Researcher: This site on the flagellar protein FlbD mixes greasy helical side chains, a strand bearing an acidic residue, and a leucine-rich tail. A binder has to cover hydrocarbon without leaving buried polar groups unpaired.

The target is: MITLTKLNNKEFTLNAIYIEQVESFPDTTITLTNGKKFVVKETEEDVQVKVLEFYQKINLLGLR

The starting nanobody is: QWQLVESGGGLVQAGGSLRLSCTASGFTGRIYVMGWYRQTAGNEREWVALIIFKIMILYADSVKGRFTISRDNAKNTVYLQMNSLKPEDTAVYYCATRQLEDDEYRFYWGQGTPVTVSS

In silico complex, binder last:
């Protein structure tokens, strides 16, 4: 799970394995595999770092 | 039945370039992660460059600025452009993919393509 912040400053958690796309318009929009979208305060880069840390924690990449 | 077909390896002088390609076929699900790993003699395989959906592209520190990964989704093909090759890049390069199947991520490997960089 990763923690993200909505534009109204409320935090929420999201299972990062379901994230399919991260892009900025200029706010960061996260698209899930089921098509659901979230707009967050974190930058695109901040989200990518959180996702990578999660993948490493669960060993999704198959190595270190 | 699935296949990962690799090509583009060979012998090259240091400072030279090679382009690897890998075509995926026969997979029933979406390709989640696709990219390249390499293995030197006596060592474990290590990731080199990975494409993760439309989230990010990752490079190992040792290849940043020299290698570029790209994808042609219409052909289910990934390419690894390897520039400024060093003798240390000598390895067997494996195309790999991960798919989500029955709530498990499964790892699939190509046969490997040898790359030799002479000094």
């Amino acid at each position: 799970m990763i923690t993200l912040t909505k534009l109204n400053n409320k935090e929420f958690t999201l299972n990062a394995i379901y994230i399919e796309q991260v892009e900025s318009f200029p706010d960061t929009t996260i698209t899930l595999t089921n098509g659901k979208k979230f707009v967050v305060k974190e930058t695109e880069e901040d989200v990518q770092v959180k996702v990578l840390e999660f993948y490493q924690k669960i060993n999704l990449l198959g190595l270190r | 039945q699935w296949q990962l077909v690799e090509s583009g390896g060979g012998l090259v002088q240091a400072g030279g370039s090679l382009r690897l390609s890998c075509t995926a076929s026969g997979f029933t699900g979406r390709i989640y992660v696709m990219g390249w790993y390499r293995q030197t003699a006596g060592n474990e395989r290590e990731w080199v460059a990975l494409i993760i959906f439309k989230i990010m592209i990752l490079y190992a520190d040792s290849v940043k600025g020299r290698f570029t990964i790209s994808r042609d989704n219409a052909k289910n093909t990934v390419y690894l452009q390897m520039n400024s090759l060093k003798p240390e890049d000598t390895a067997v390069y494996y195309c790999a993919t991960r798919q989500l199947e029955d709530d498990e991520y499964r790892f699939y490997w190509g046969q490997g393509t040898p790359v030799t960089v002479s000094s």

Modeller: All structures and outcomes here are computed, not measured. Numbering is sequential along each chain, not by an antibody scheme. Initially, binder CDR2 residues 53 to 56 lie against the target's Glu20–Val22 strand and a helix, while CDR3 and framework residues meet its tail, around Leu60.

Researcher: What do Arg30Tyr, Leu58Asp and Tyr105Phe do to the nanobody?

Modeller: This mutant scores far below the start, which remains the incumbent, the best design so far. It cannot be placed reliably. Losing Arg30's salt bridge to target Glu20 and putting a carboxylate beside target Leu52 are plausible costs.

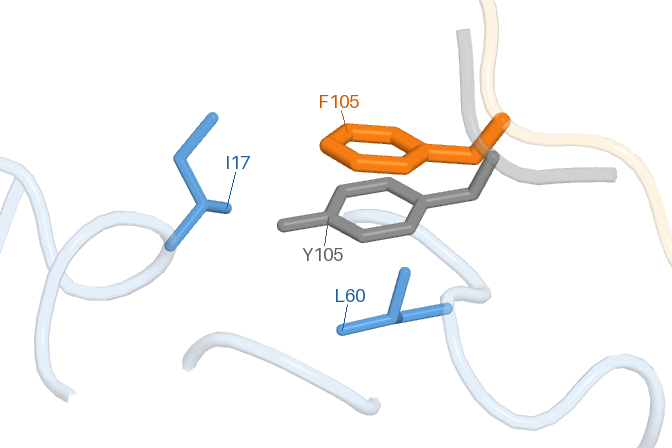
Tyr105Phe, overlaid on the earlier pose near target Ile17 and Leu60, with the old side chain gray, the new orange and target residues blue. In every panel, a dashed line is a polar contact in that particular model; some don't hold up in repeat predictions, and the text doesn't count them.

Researcher: And Tyr105Arg with Phe107Tyr, in CDR3?

Modeller: The pair is expected to enhance affinity and is carried forward. Position 105 moves from target Ile17 and Leu60 to target Ile58. Where Phe107 only grazes target Leu61, Tyr107 rests on target Leu60 and hydrogen-bonds to its backbone. The added hydroxyl may help secure the tail, though neither replacement is isolated.

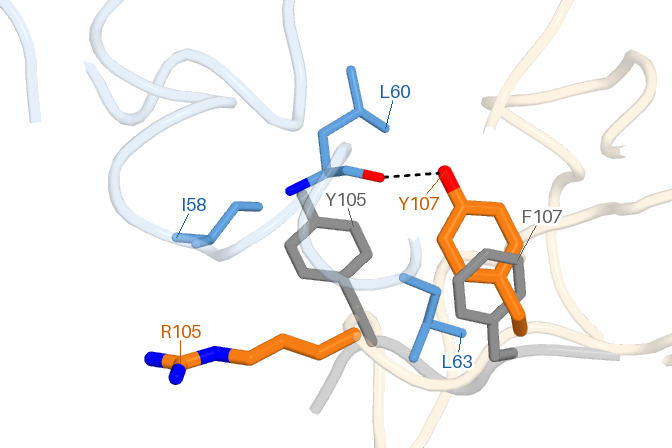
Tyr105Arg and Phe107Tyr with target Ile58, Leu60 and Leu63, the old binder overlaid on the new pose.

Researcher: What about Arg98Val and Arg105Ile in that loop?

Modeller: They are predicted to impair binding. Ile105 still touches target Ile58, and Val98 meets target Ile17 and Leu60, but Arg98's hydrogen bond to the target Asn59 backbone disappears. Hydrophobic contact apparently fails to compensate.

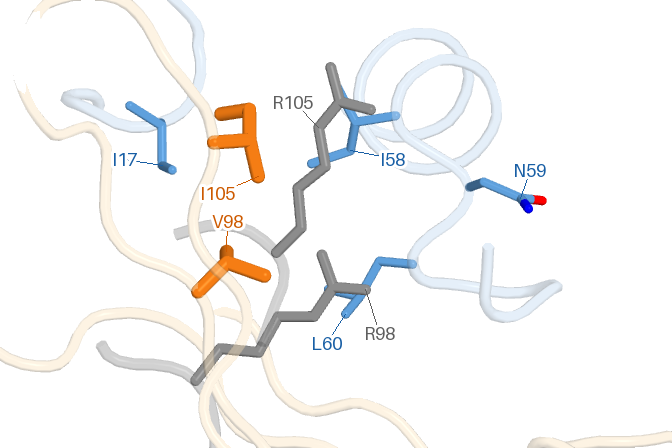
Arg98Val and Arg105Ile with target Ile17, Ile58, Asn59 and Leu60.

Researcher: Phe53Met, Ile55Asn and Tyr107Leu?

Modeller: That mutant scores below the incumbent. Met53 keeps target Glu20 but loses Ile19 and Thr33. Asn55 trades hydrophobic packing on target Ile19 and Val51 for a hydrogen bond to the Val22 backbone, and Leu107 gives up the bond to target Leu60. Both loops may lose grip.

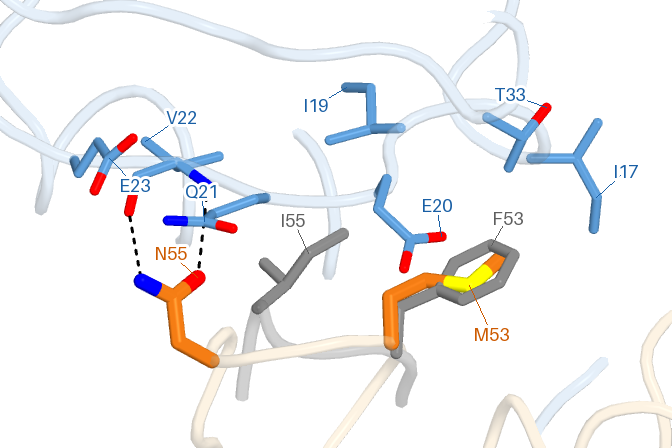
Ile55Asn and Phe53Met with target Ile19 to Val22 and Thr33.

Researcher: How do Tyr32Asn and Val33Ser in CDR1 fare with Ile52Leu?

Modeller: They are predicted to be severely damaging, and no dependable complex emerges. The original residues together cover target Ile17, Tyr55 and Leu60. Two small polar side chains and altered branching probably fit that greasy surface poorly.

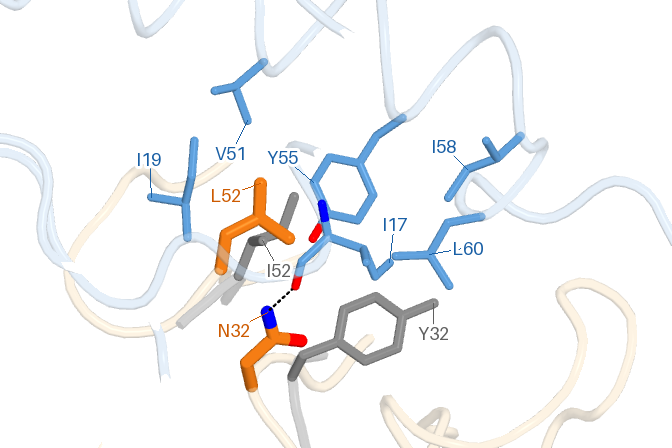
Tyr32Asn and Ile52Leu with target Ile17, Tyr55 and Leu60.

Researcher: Leu50Ile, Ile55His and Tyr107His?

Modeller: This is expected to be a much weaker binder, with its placement uncertain. In the incumbent, Leu50 and Tyr107 touch target Leu60, while Ile55 lies against target Ile19 and Val51. Polar imidazoles may be poor substitutes there.

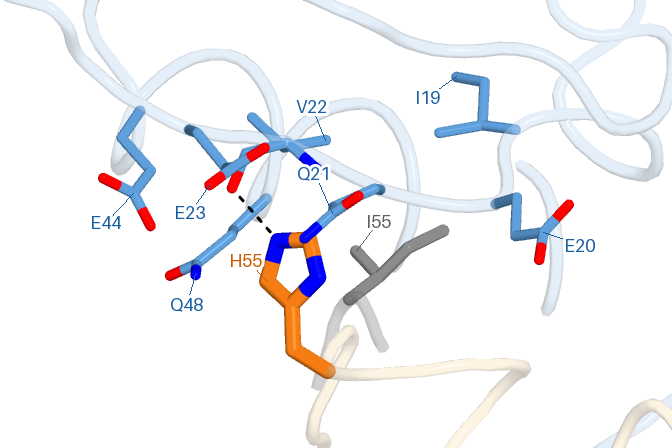
Ile55His with target Ile19 to Glu23 and Gln48.

Researcher: What of Glu104Asp, Arg105Val and Tyr107Trp?

Modeller: They are expected to reduce affinity. The shorter residues at 104 and 105 lose target Ile17 and Ile58, respectively. Trp107 still covers target Leu60 but makes no hydrogen bond to it, suggesting that ring size cannot make up for lost reach and polar pairing.

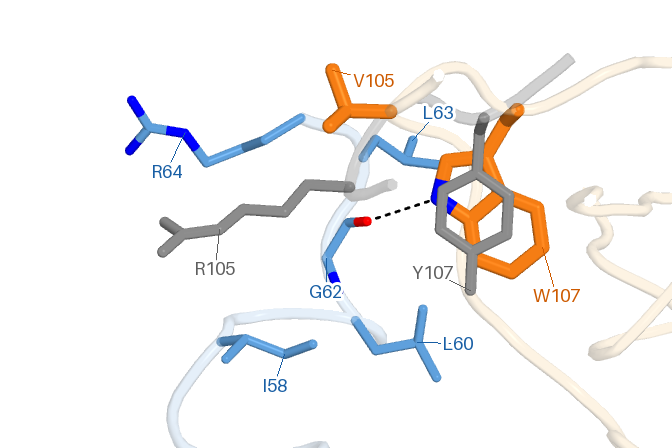
Tyr107Trp and Arg105Val with target Ile58, Leu60 and Gly62.

Researcher: Phe53Asn with Arg98Trp?

Modeller: The incumbent scores above this mutant. Asn53 bonds to the target Ile19 backbone but sacrifices the ring's packing on Ile19 and Thr33. Trp98 covers target Leu60 and Leu61 without arginine's bond to Asn59. Binder Tyr37 also loses its bond to the tail, so the losses seem to outweigh the gains.

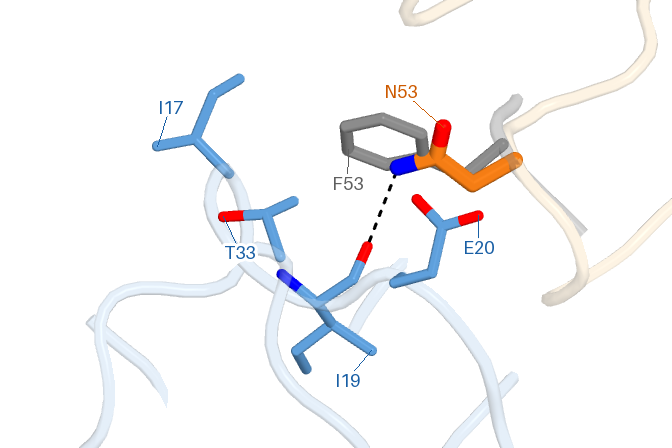
Phe53Asn with target Ile17, Ile19, Glu20 and Thr33.

Researcher: Ile55Thr and Tyr107Val?

Modeller: These replacements are predicted to impair binding. Thr55 merely brushes target Glu20 and Gln21, losing isoleucine's hydrophobic contacts, and Val107 lets go of target Leu60. Both are probably too small to fill their places.

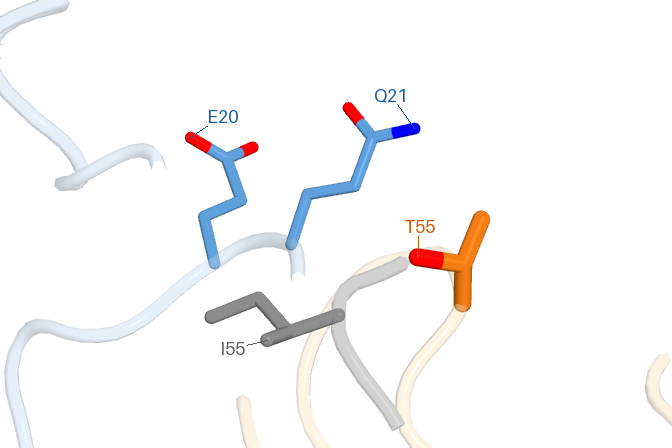
Ile55Thr with target Glu20 and Gln21, the old binder overlaid on the new pose.

Researcher: How about Ile55Asn, Arg98Val and Tyr107Leu?

Modeller: Together they are predicted to improve binding, giving a new incumbent. The pose shifts, and Asn55 hydrogen-bonds to the backbone of target Glu20 and Val22. Val98 and Leu107 largely release the tail, but binder Tyr32 gains target Leu60 and a bond to target Tyr55, while binder Val33 gains target Leu61. Each replacement also appears in a losing mutant, so the benefit seems to depend on the combination.

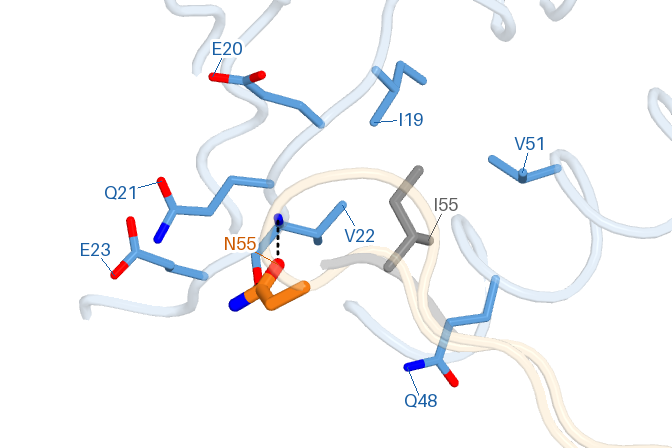
Ile55Asn with target Glu20, Gln21, Val22 and Val51.

Researcher: From there, Asn55Ile, Val98Arg and Arg105Tyr?

Modeller: This is expected to be a weaker binder. In a shifted pose, Ile55 exchanges asparagine's strand bonds for packing on target Ile19 and Val22, Arg98 bonds to the tail backbone, and Tyr105 adds target Ile17. Binder Val33 and Trp47 lose leucine contacts, but the balance does not clearly explain the result.

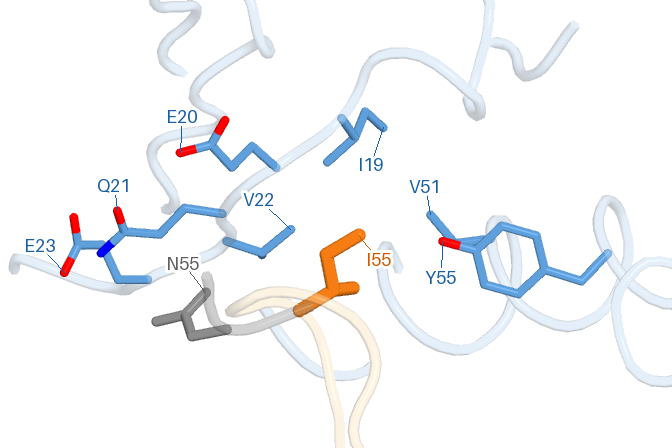
Asn55Ile with target Ile19 to Val22, Val51 and Tyr55.

Researcher: And Asn55Ile and Arg105Tyr with Leu107Tyr?

Modeller: That set is expected to reduce affinity. The nanobody docks differently: Ile55 packs along the strand, Tyr105 leaves target Leu60 for target Asn15, Ile17, Phe54 and Ile58, and Tyr107 takes over Leu60. These plentiful contacts offer no obvious reason for the decline.

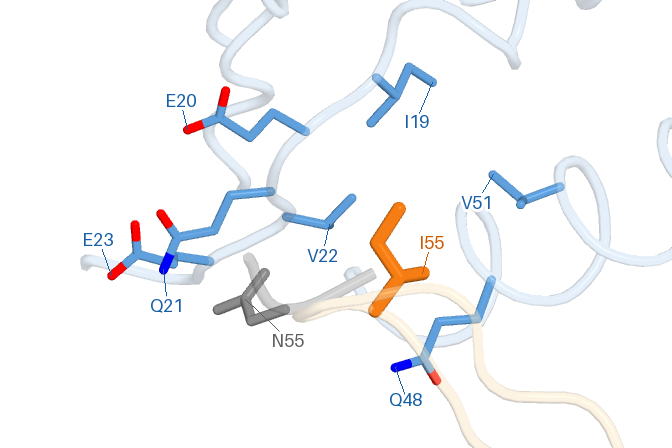
Asn55Ile with target Ile19 to Val22 and Gln48.

Researcher: Just Asn55Ile and Val98Arg?

Modeller: The mutant scores far below the incumbent. Ile55 again swaps strand bonds for packing, and Arg98 bonds to the target Leu60 backbone. As the pose shifts, binder Tyr32 loses its bond to target Tyr55, and binder Trp47 leaves target Leu52. That may contribute, though the size of the drop is unexplained.

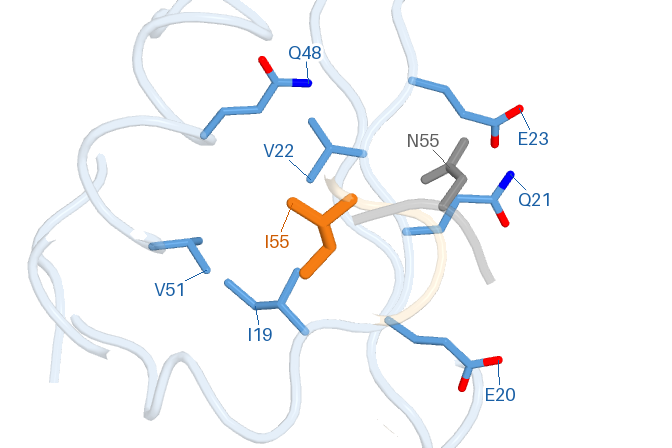
Asn55Ile with target Glu20, Val22, Gln48 and Val51.

Researcher: Phe53Met, Asn55Ile and Leu107Tyr?

Modeller: This combination is predicted to be advantageous and becomes the incumbent. With another shift, Met53 keeps target Glu20 while binder Arg30 takes over target Thr33. Ile55 nestles against target Ile19, Val22 and Val51, and Tyr107, unlike leucine, bonds to the target Gly62 backbone. Hydrophobic filling and a tail anchor may complement each other.

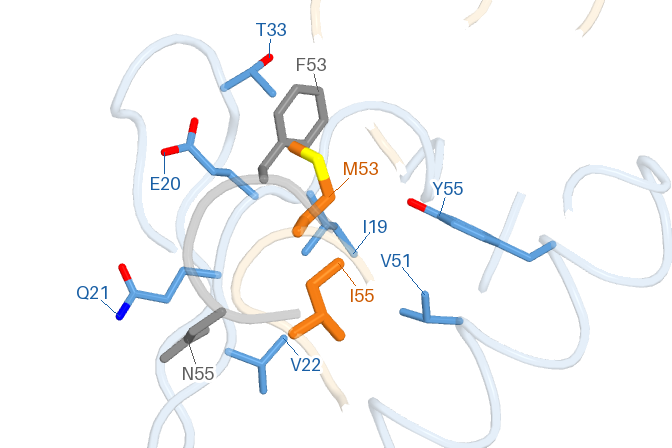
Asn55Ile and Phe53Met with target Ile19 to Val22, Thr33 and Val51.

Researcher: What follows from Leu50Thr and Val98Ile?

Modeller: They are predicted to impair binding greatly. Position 50 moves from target Leu61 to Leu63, and position 98 from target Leu60 to Leu61 and Gly62. Binder Val33 and Tyr37 lose target Leu61, and the Arg30 salt bridge breaks. The tail seems to settle less favorably.

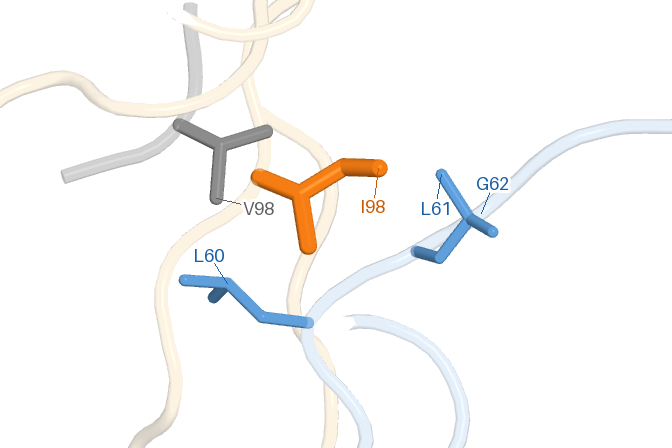
Val98Ile with target Leu60, Leu61 and Gly62.

Researcher: Ile55Asn, Arg105Ile and Tyr107Phe?

Modeller: A far weaker binder is expected, with no trustworthy pose. The replacements remove the guanidinium and hydroxyl from residues that bond to the backbone of target Asn59 and Gly62, and make position 55 polar. Both anchors may loosen at once.

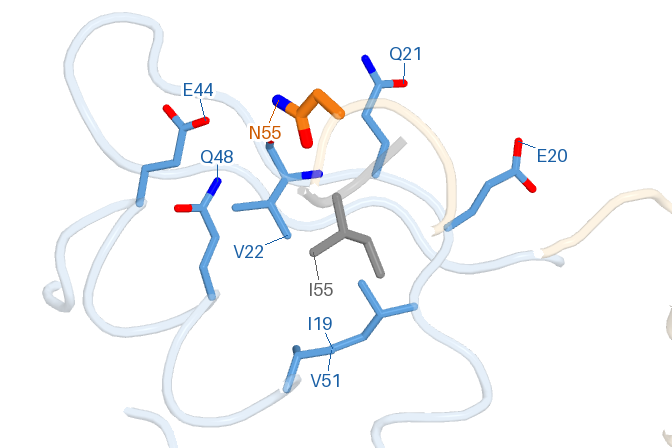
Ile55Asn, overlaid on the earlier pose near target Ile19, Val22 and Val51.

Researcher: Ile55Glu, Met56Gln and Leu58Met, all in CDR2?

Modeller: They are expected to reduce affinity sharply, and the arrangement is unresolved. The original trio covers target Ile19, Val22, Val51 and Leu52, where burying a charge and an amide would probably be costly.

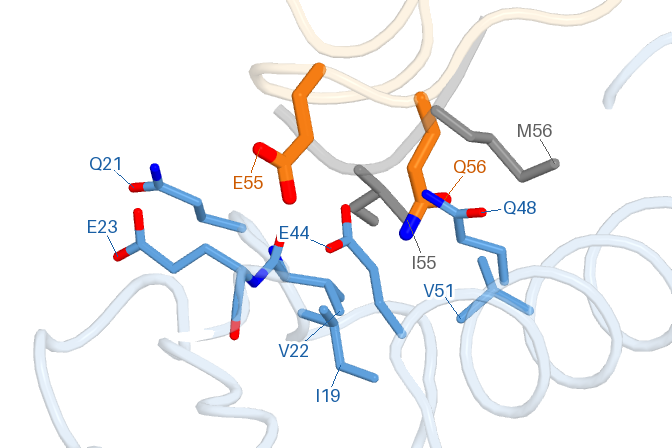
Ile55Glu and Met56Gln, overlaid on the earlier pose near target Val22, Gln48 and Val51.

Researcher: Leu58Val with Val98Arg?

Modeller: This mutant scores above the incumbent and replaces it. Val58 preserves the contact with target Leu52. Arg98 keeps the packing on target Leu60 and adds bonds to the Leu60 and Gly62 backbone, whose carbonyls plausibly suit its donors. Binder Lys54 also gains a salt bridge to target Glu20, and Tyr107 a bond to target Arg64. The two replacements' contributions cannot be separated.

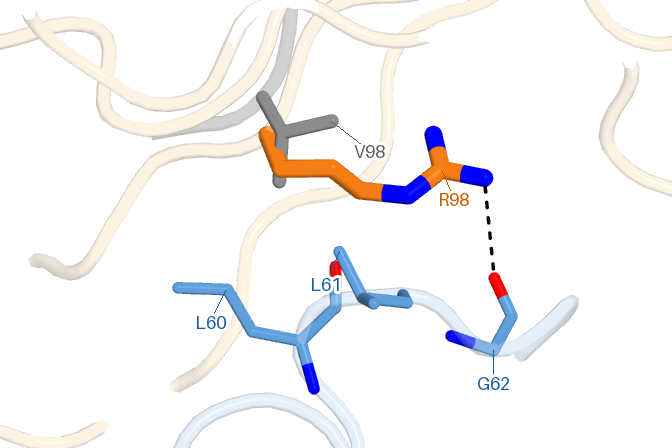
Val98Arg with target Leu60, Leu61 and Gly62.

Researcher: Lys54Val and Tyr107Asn?

Modeller: The pair is predicted to be highly damaging and yields no credible placement. Valine cannot reproduce lysine's salt bridge to target Glu20, and asparagine is probably too short to span target Asn59 and Arg64 as tyrosine does.

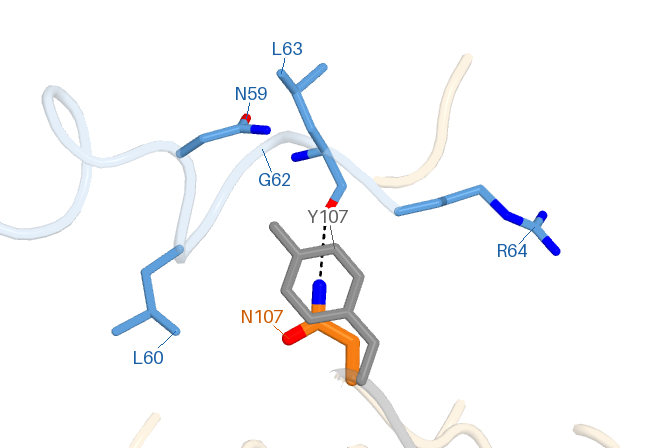
Tyr107Asn with target Asn59, Leu63 and Arg64.

Researcher: Which design stands highest overall?

Modeller: The incumbent formed by Leu58Val and Val98Arg, which is expected to be a far stronger binder than the start. Its net replacements are Phe53Met, Leu58Val, Tyr105Arg and Phe107Tyr.

Its sequence is: QWQLVESGGGLVQAGGSLRLSCTASGFTGRIYVMGWYRQTAGNEREWVALIIMKIMIVYADSVKGRFTISRDNAKNTVYLQMNSLKPEDTAVYYCATRQLEDDERRYYWGQGTPVTVSS

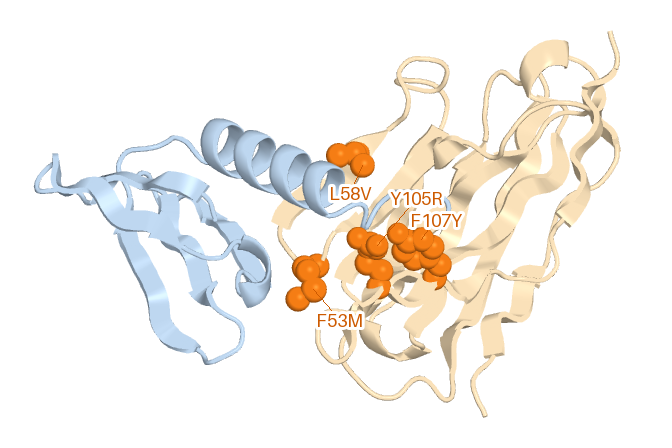
The whole final complex, with the target pale blue, the binder pale orange and side chains that differ from the start as orange spheres.

Researcher: What does this target want from a binder?

Modeller: The predictions favor hydrophobic packing bordered by hydrogen-bond donors. In CDR2, Lys54 pairs with target Glu20 through both backbone and charge, Ile55 fills the space by target Ile19, Val22 and Val51, and nonpolar residues at 56 and 58 cover target Leu52. Binder Tyr32, Val33, Leu50 and Ile52 supply a greasy surface for target Tyr55, Leu60 and Leu61, while binder Arg30 adds a salt bridge. In CDR3, long donors suit the tail backbone: arginine at 98 and 105, tyrosine at 107.

They disfavor combinations that put acids or small polar residues on the hydrophobic patches, or remove the positive partners of target Glu20. Binder Asn55 and Leu107 come out ahead only together with Val98, in a shifted pose, so each replacement is best judged alongside its partners.